# Side-chain changes in a minibinder against a carboxymuconolactone decarboxylase-like protein

The target is a bacterial carboxymuconolactone decarboxylase-like domain-containing protein.

Target sequence: MKKLSPRELELVSLGAALGSNCVPCIEYHVPAARRAGLTDEEIAEAIRQADKVRQVPANKVLATAEALLRPSEGCGCGSAGASSDSRASSTSTDNAAGCCG

Starting minibinder: WDEIIERFANGNLDEQERAIEEAAELVDDDPDSARGLIAFGTLFGQAVDSLAPGPSAQSATLAFDSALRNSDEDVSVDAVRREMMSQIRALRQ

Here is the predicted structure of the unmutated complex.
Amino acid sequence: MKKLSPRELELVSLGAALGSNCVPCIEYHVPAARRAGLTDEEIAEAIRQADKVRQVPANKVLATAEALLRPSEGCGCGSAGASSDSRASSTSTDNAAGCCG
Amino acid sequence: WDEIIERFANGNLDEQERAIEEAAELVDDDPDSARGLIAFGTLFGQAVDSLAPGPSAQSATLAFDSALRNSDEDVSVDAVRREMMSQIRALRQ
Repeated sequence: MKKLSPRELELVSLGAALGSNCVPCIEYHVPAARRAGLTDEEIAEAIRQADKVRQVPANKVLATAEALLRPSEGCGCGSAGASSDSRASSTSTDNAAGCCG
Repeated sequence: WDEIIERFANGNLDEQERAIEEAAELVDDDPDSARGLIAFGTLFGQAVDSLAPGPSAQSATLAFDSALRNSDEDVSVDAVRREMMSQIRALRQ
């Protein structure tokens, strides 16, 4: 029978608002969190943490897409021969930075 | 917590529901953890947004908030979990 305080409930609600992309929820819950005793610094930190959590799936989708596209570049990602033709990228001093990204 | 969040991010809807159930257990173990409470809510929000993005996700989130506010009693972690699952399952139907 663990009970959540009003401030703890507002933390859950801030997370839900960020995760569901609900602007009306944020407009309601930032002031509600203040009334429940959260400081503006605590609210900002909660929003930042919720934003990090909600971005994890989006970042994985992007990383997967980039990985699927990146092996075709040949930067040691399957053949290692792409850099030998020297025309695929800029000068050799810049190749390492641009090749594997 | 990172493992649960990663499992949620990699999972289908059934795995996402399981991750939320596991998150509820971690929150119940340490309900004073701000990070845990925030992650718990965020996983729910992401699940509803994944099922019905846009106005439907907003409606489900508002209904979730309304149900918890209208109880007026002290709200347990289990009550929050049940309401989360109720909203998710309503969208699945």

All structures and binding outcomes described here were predicted computationally, and none was measured.

## Helices 1 and 3 and their surroundings

The first trial, Arg35→Met in binder helix 3, left predicted affinity about the same. Both side chains only grazed the target's Gln49, so the positive charge probably contributed little. The starting design remained the baseline, the best design so far on which each trial was built.

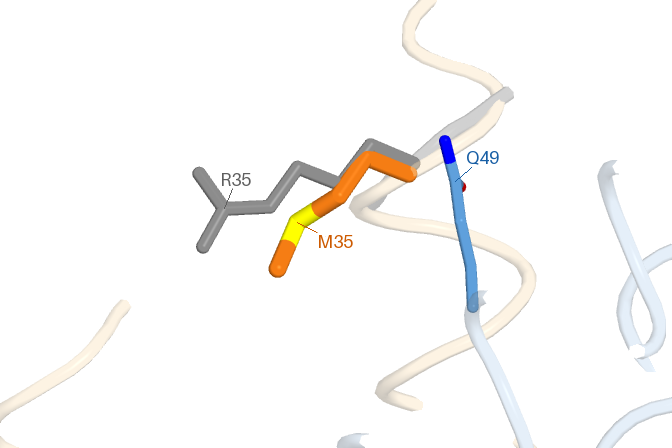
Arg35→Met beside target Gln49, with the old side chain gray, the new one orange and the target's residues blue. Each close-up shows one of several predicted models, with close polar atoms joined by dashes; the text follows the consensus of the predictions, so the two can differ.

With Glu6→Trp, Leu37→Trp and Ala57→Thr, the modelled interaction got weaker. In helix 1, Trp6 gave up the salt bridge to target Lys60. In helix 3, Leu37 had nestled against the target's Leu4, Glu8, Leu11 and Val12; the bulkier tryptophan lost Val12, as did binder Phe64. Thr57 in helix 4 sat closer against target Ser20. Either the missing charge pair or the disturbed hydrophobic fit could explain the decline, and the set was dropped.

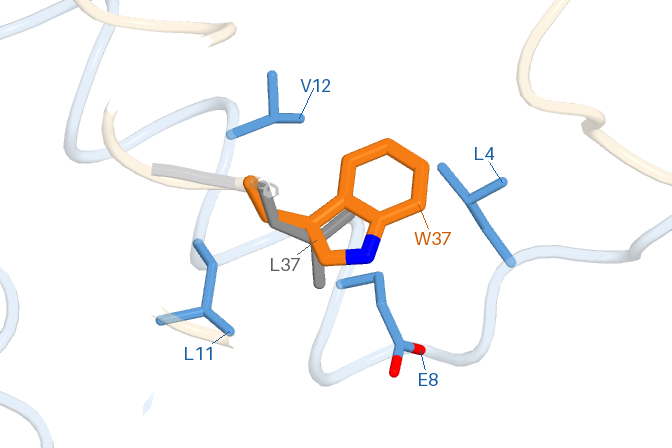
Leu37→Trp with target Leu4, Glu8, Leu11 and Val12.

Ala9→Gln, Ala39→Leu and Gln58→Thr together hardly changed predicted affinity. Gln9 hydrogen-bonded to the backbone of target Val53 and reached Val56, Leu39 leaned on Val53, and Thr58 added target Pro24. However, binder Ile5 lost target Val56 and binder Thr42 lost target Arg54. Gains and losses may have cancelled, and the baseline stood.

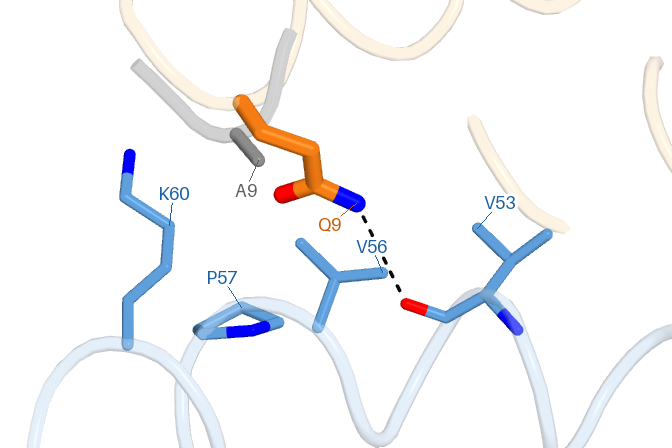
Ala9→Gln with target Val53, Val56, Pro57 and Lys60.

## The two ends of the interface

Predicted affinity fell sharply with Asp28→Gln in helix 2 and Val77→Tyr and Val80→Arg in helix 5. Tyr77 still touched target Leu4 but lost the backbone hydrogen bond to Lys2. Val80 had lain loosely by the target's Leu4, Leu9 and Val12, a nonpolar setting ill suited to a charge, and neither Arg80 nor Gln28 held a lasting contact. Binder Phe44, Leu62 and Asp65 also lost packing, suggesting a wider shift in fit. These mutations were discarded.

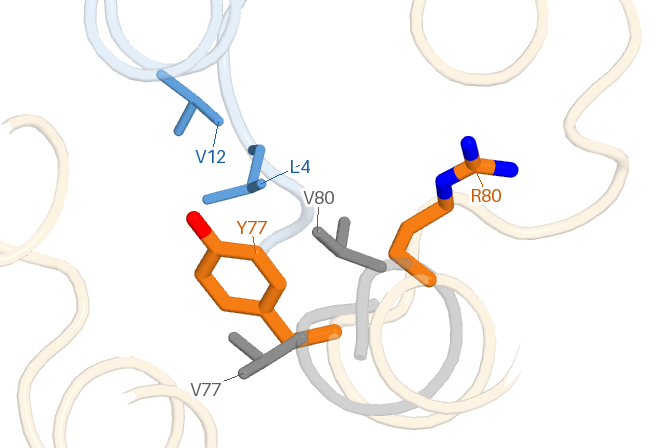
Val77→Tyr and Val80→Arg near target Leu4 and Val12, with the old binder superimposed on the new pose.

Asn10→Pro, in helix 1, made no real difference to the modelled interaction. Asparagine had rested against target Lys60, whereas proline met target Pro57, which binder Ala9 no longer touched. Binder Glu6 gained a backbone hydrogen bond with Lys60. This looked like an even exchange, and it was not kept.

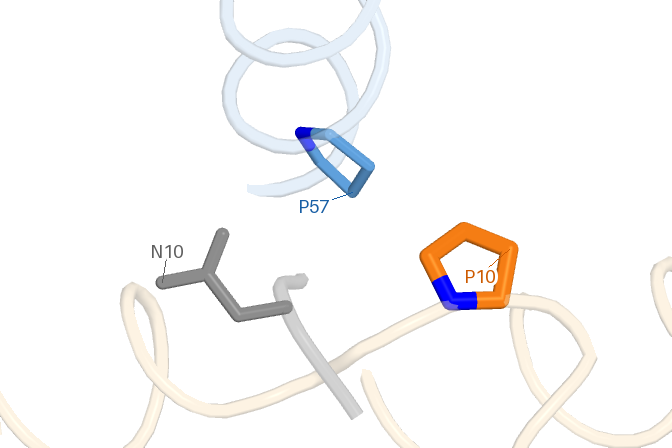
Asn10→Pro beside target Pro57, with the old binder superimposed on the new pose.

## Helices 3 and 4 and the nearby loops

The next trial combined Gly41→Tyr, Thr42→Tyr and Leu62→Tyr, and the modelled interaction became much weaker. In the baseline, Gly41 made a backbone hydrogen bond with target Ala16. Thr42 hydrogen-bonded to the backbone of target Gly15 and touched Val53 and Arg54, while Leu62 in helix 4 covered target Cys25. The variant could not be placed reliably, so its contacts were unknown. Aromatic rings probably did not fit where the chains ran so close, and the set was abandoned.

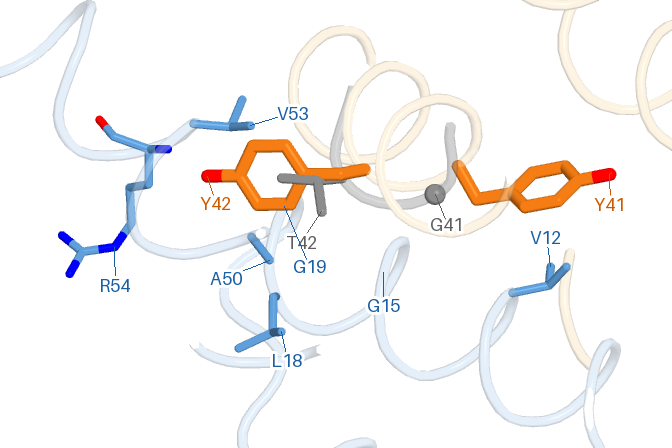
Thr42→Tyr and Gly41→Tyr among target Val12, Gly15, Leu18, Gly19, Ala50, Val53 and Arg54.

After Asp32→Lys, Arg35→His and Val75→Arg, predicted affinity held level and the baseline was unchanged. Lys32 removed a like-charge pairing with target Glu8 but scarcely reached that residue, and His35 stayed at the fringe of target Gln49. In the loop before helix 5, Arg75 preserved valine's backbone hydrogen bond with target Leu4 and its contact with Leu9. A main-chain bond can survive a very different side chain.

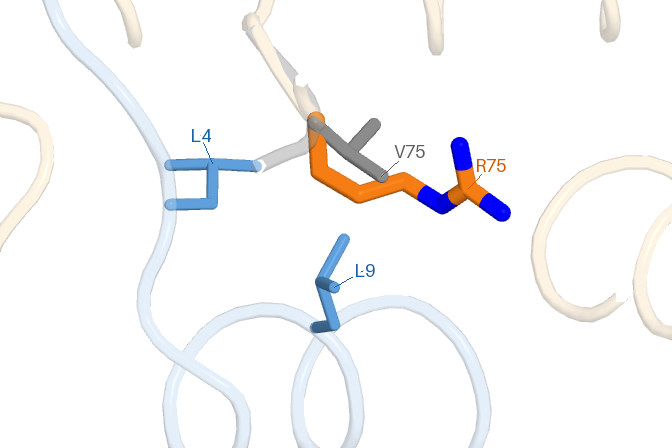
Val75→Arg with target Leu4 and Leu9.

Glu6→Lys, Leu37→Asn and Ile38→Phe weakened the modelled interaction and were set aside. Lys6 could not pair with the similarly charged target Lys60, and polar Asn37 lost target Leu4 and Leu11. Phe38 traded the target's Leu11 for Leu14, Gly15 and Leu18 while keeping Ala46, Gln49 and Ala50. Binder Ile5, Ala9 and Thr42 shed contacts too. As in the second trial, positions 6 and 37 changed together, so their effects could not be separated.

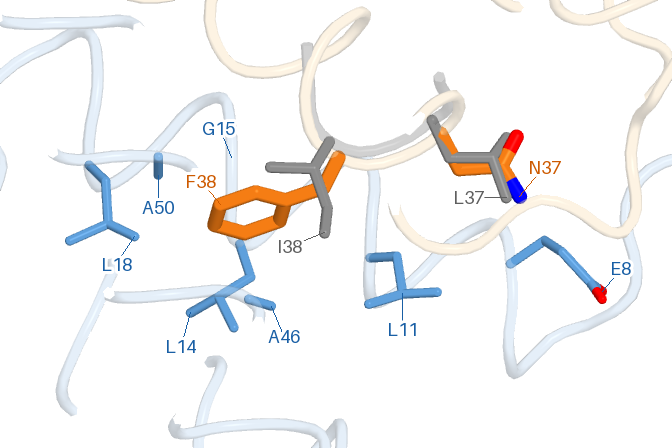
Ile38→Phe and Leu37→Asn with target Glu8, Leu11, Leu14, Gly15, Leu18, Ala46 and Ala50.

Ala34→Val alone brought no appreciable change in predicted affinity. The larger helix 3 side chain settled against target Leu11, which alanine had only brushed, and binder Gln58 picked up target Pro24. Extra contact here apparently counted for little, so alanine stayed.

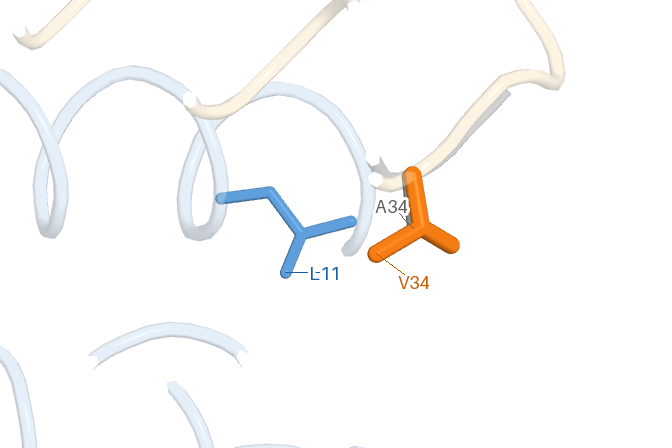
Ala34→Val beside target Leu11.

The modelled interaction was about as strong as before with Ala34→Gly, Leu62→Phe and Asp65→Asn, and none was adopted. Gly34 remained marginal to target Leu11, while Phe62 spread from target Cys25 onto Pro24. Asn65 kept aspartate's hydrogen bonds to target Ser13 and His29, suggesting that helix 4 did not need a charge there. Binder Arg69 exchanged packing against target Tyr28 for polar links to Glu10 and Ser13.

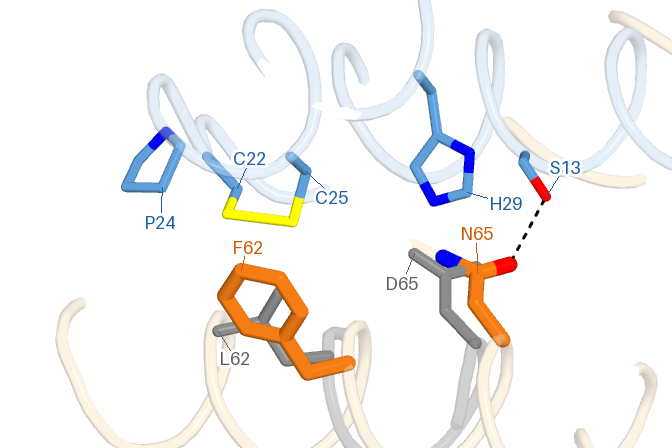
Asp65→Asn and Leu62→Phe with target Ser13, Cys22, Pro24, Cys25 and His29.

## Around the target's Lys60 and His29

Asn10→Arg left predicted affinity essentially where it was and was not retained. Arginine made no persistent contact, plausibly because it avoided the positive target Lys60. As with proline, giving up asparagine's contact seemed to cost little.

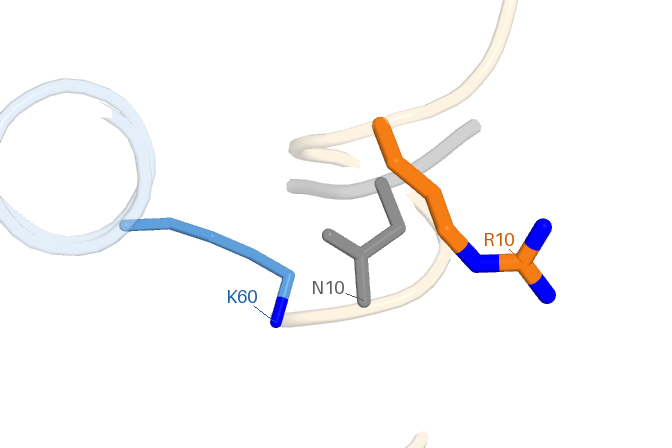
Asn10→Arg near target Lys60.

With Asn10→Asp, Asp65→Thr and Ser76→Asp, predicted affinity rose. Asp10 formed a salt bridge with target Lys60, supplying a complementary charge that asparagine, proline and arginine lacked. Thr65 kept the hydrogen bond to target His29 and lay against Ser13 without hydrogen-bonding to it. In the loop, Asp76 met target Met1, where serine had only skimmed Lys2 and Lys3. Binder Gln58 and Phe64 also gained target Pro24 and Ala16, respectively. No single mutation could be credited, and all three entered the new baseline.

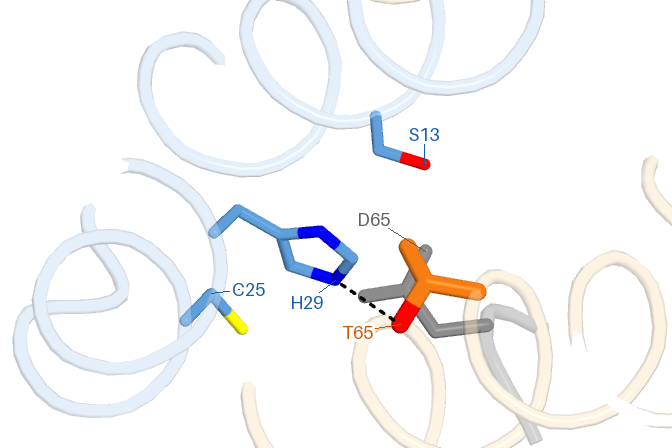
Asp65→Thr with target Ser13, Cys25 and His29.

## Facing the target's Ala16 and Ser20

Gly41→Tyr, now on its own, caused a steep fall in predicted affinity and was rejected. Again no dependable binding arrangement emerged, this time without the other tyrosines. Glycine's lack of a side chain probably let helix 3 approach closely enough for its backbone hydrogen bond with target Ala16.

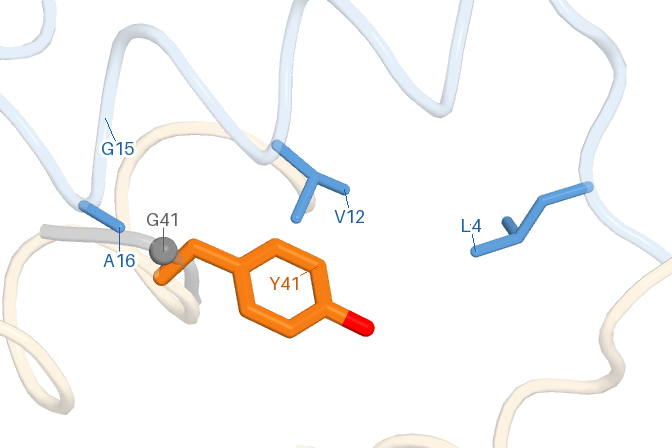
Gly41→Tyr with target Leu4, Val12, Gly15 and Ala16.

Arg35→Gln, Gly41→Asn and Thr61→Leu gave a weaker modelled interaction and were not carried forward. Gln35 made fuller contact with target Gln49. Asn41 pressed against target Val12 and Gly15 but lost the bond to Ala16, consistent with a site short of room. Leu61 kept threonine's neighbours, target Ala16, Ser20 and Cys25, but had no hydroxyl to bond with Ser20. Nearby, binder Gln46 swapped a hydrogen bond to the backbone of target Arg54 for one to Gly19. Position 41, position 61 or both could have been responsible.

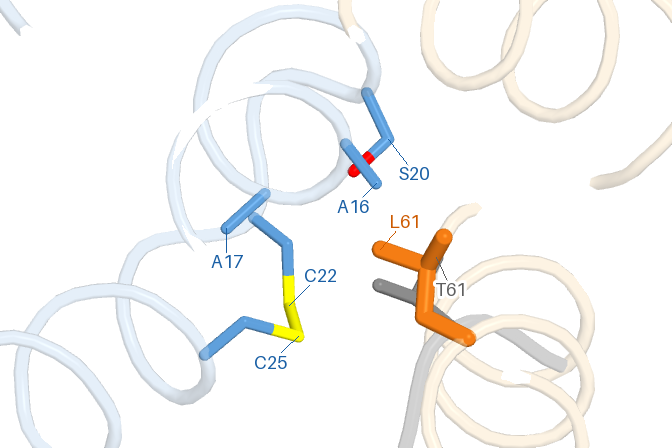
Thr61→Leu with target Ala16, Ala17, Ser20, Cys22 and Cys25.

## The periphery of the interface

Trp1→Met, at the binder's N-terminus, strengthened the modelled interaction and joined the baseline. Neither residue stayed in contact with the target. The only addition was binder Asp78 touching target Met1, so the contacts did not readily explain the gain.

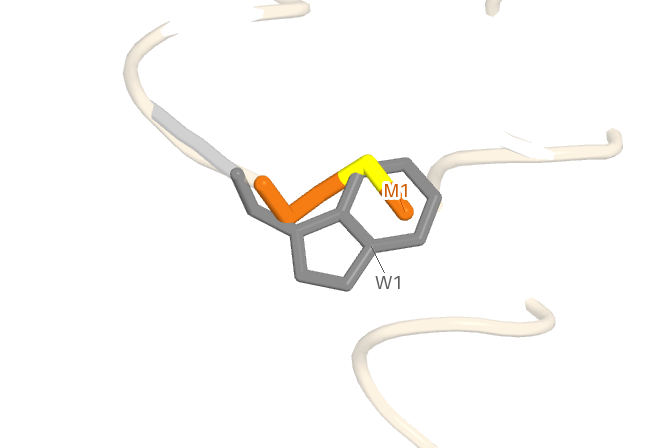
Trp1→Met, with no target residue close enough to be drawn.

Asp32→Ser, Ala34→Pro and Asp49→Glu produced no clear shift in predicted affinity, and the baseline was kept. Ser32 removed the like-charge pairing with target Glu8, but also a salt bridge that Asp32 made with target Lys2 in this baseline, perhaps an even trade. Pro34 rested on target Leu11. The longer Glu49 reproduced aspartate's contact with target Ser20 and its hydrogen bond to Asn21.

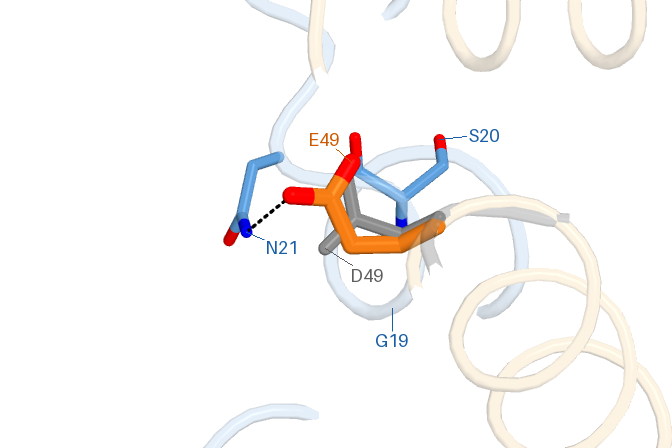
Asp49→Glu with target Gly19, Ser20 and Asn21.

## What the target asks of a binder

The best design carried Trp1→Met, Asn10→Asp, Asp65→Thr and Ser76→Asp. Its predicted affinity was far above that of the starting design, and its interface was modelled with confidence.

Final minibinder: MDEIIERFADGNLDEQERAIEEAAELVDDDPDSARGLIAFGTLFGQAVDSLAPGPSAQSATLAFTSALRNSDEDVDVDAVRREMMSQIRALRQ

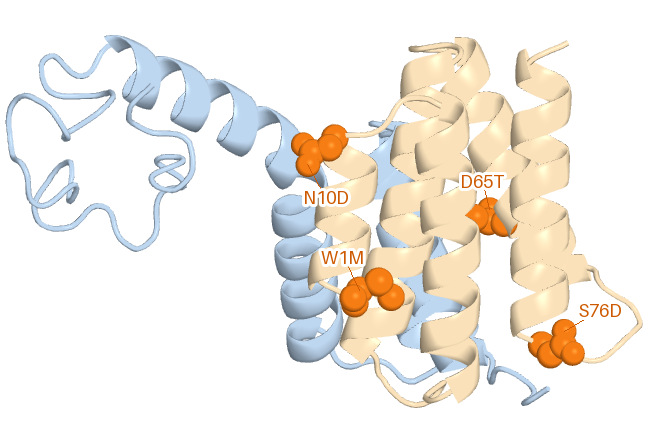
The final complex, with the target pale blue, the binder pale orange and side chains that differ from the start as orange spheres.

The predictions favor a close approach of binder helix 3 to the target's Gly15, Ala16 and Gly19. Glycine at binder position 41 was the clearest preference, with Thr42 and Gln46 hydrogen-bonding to the target backbone beside it. Aliphatic Leu37 and Ile38 covered the surface around target Leu11, Val12 and Ala50, and Phe64 lay against Val12 and Ala16.

Around that core, the favored designs offered acidic residues at binder positions 6 and 10 to target Lys60, an acid at 49 to Asn21, a hydroxyl at 61 to Ser20 and a hydrogen-bonding side chain at 65 to His29. Most of these preferences came from combined mutations and remain tentative. Methionine was favored over tryptophan at position 1 for unclear reasons, while positions 32, 34 and 35 tolerated varied chemistry.

Above all, the predictions argue against bulk at position 41. Less directly, they caution against a very large or polar residue at 37, loss of the acid at 6, and large or charged replacements for the valines at 77 and 80.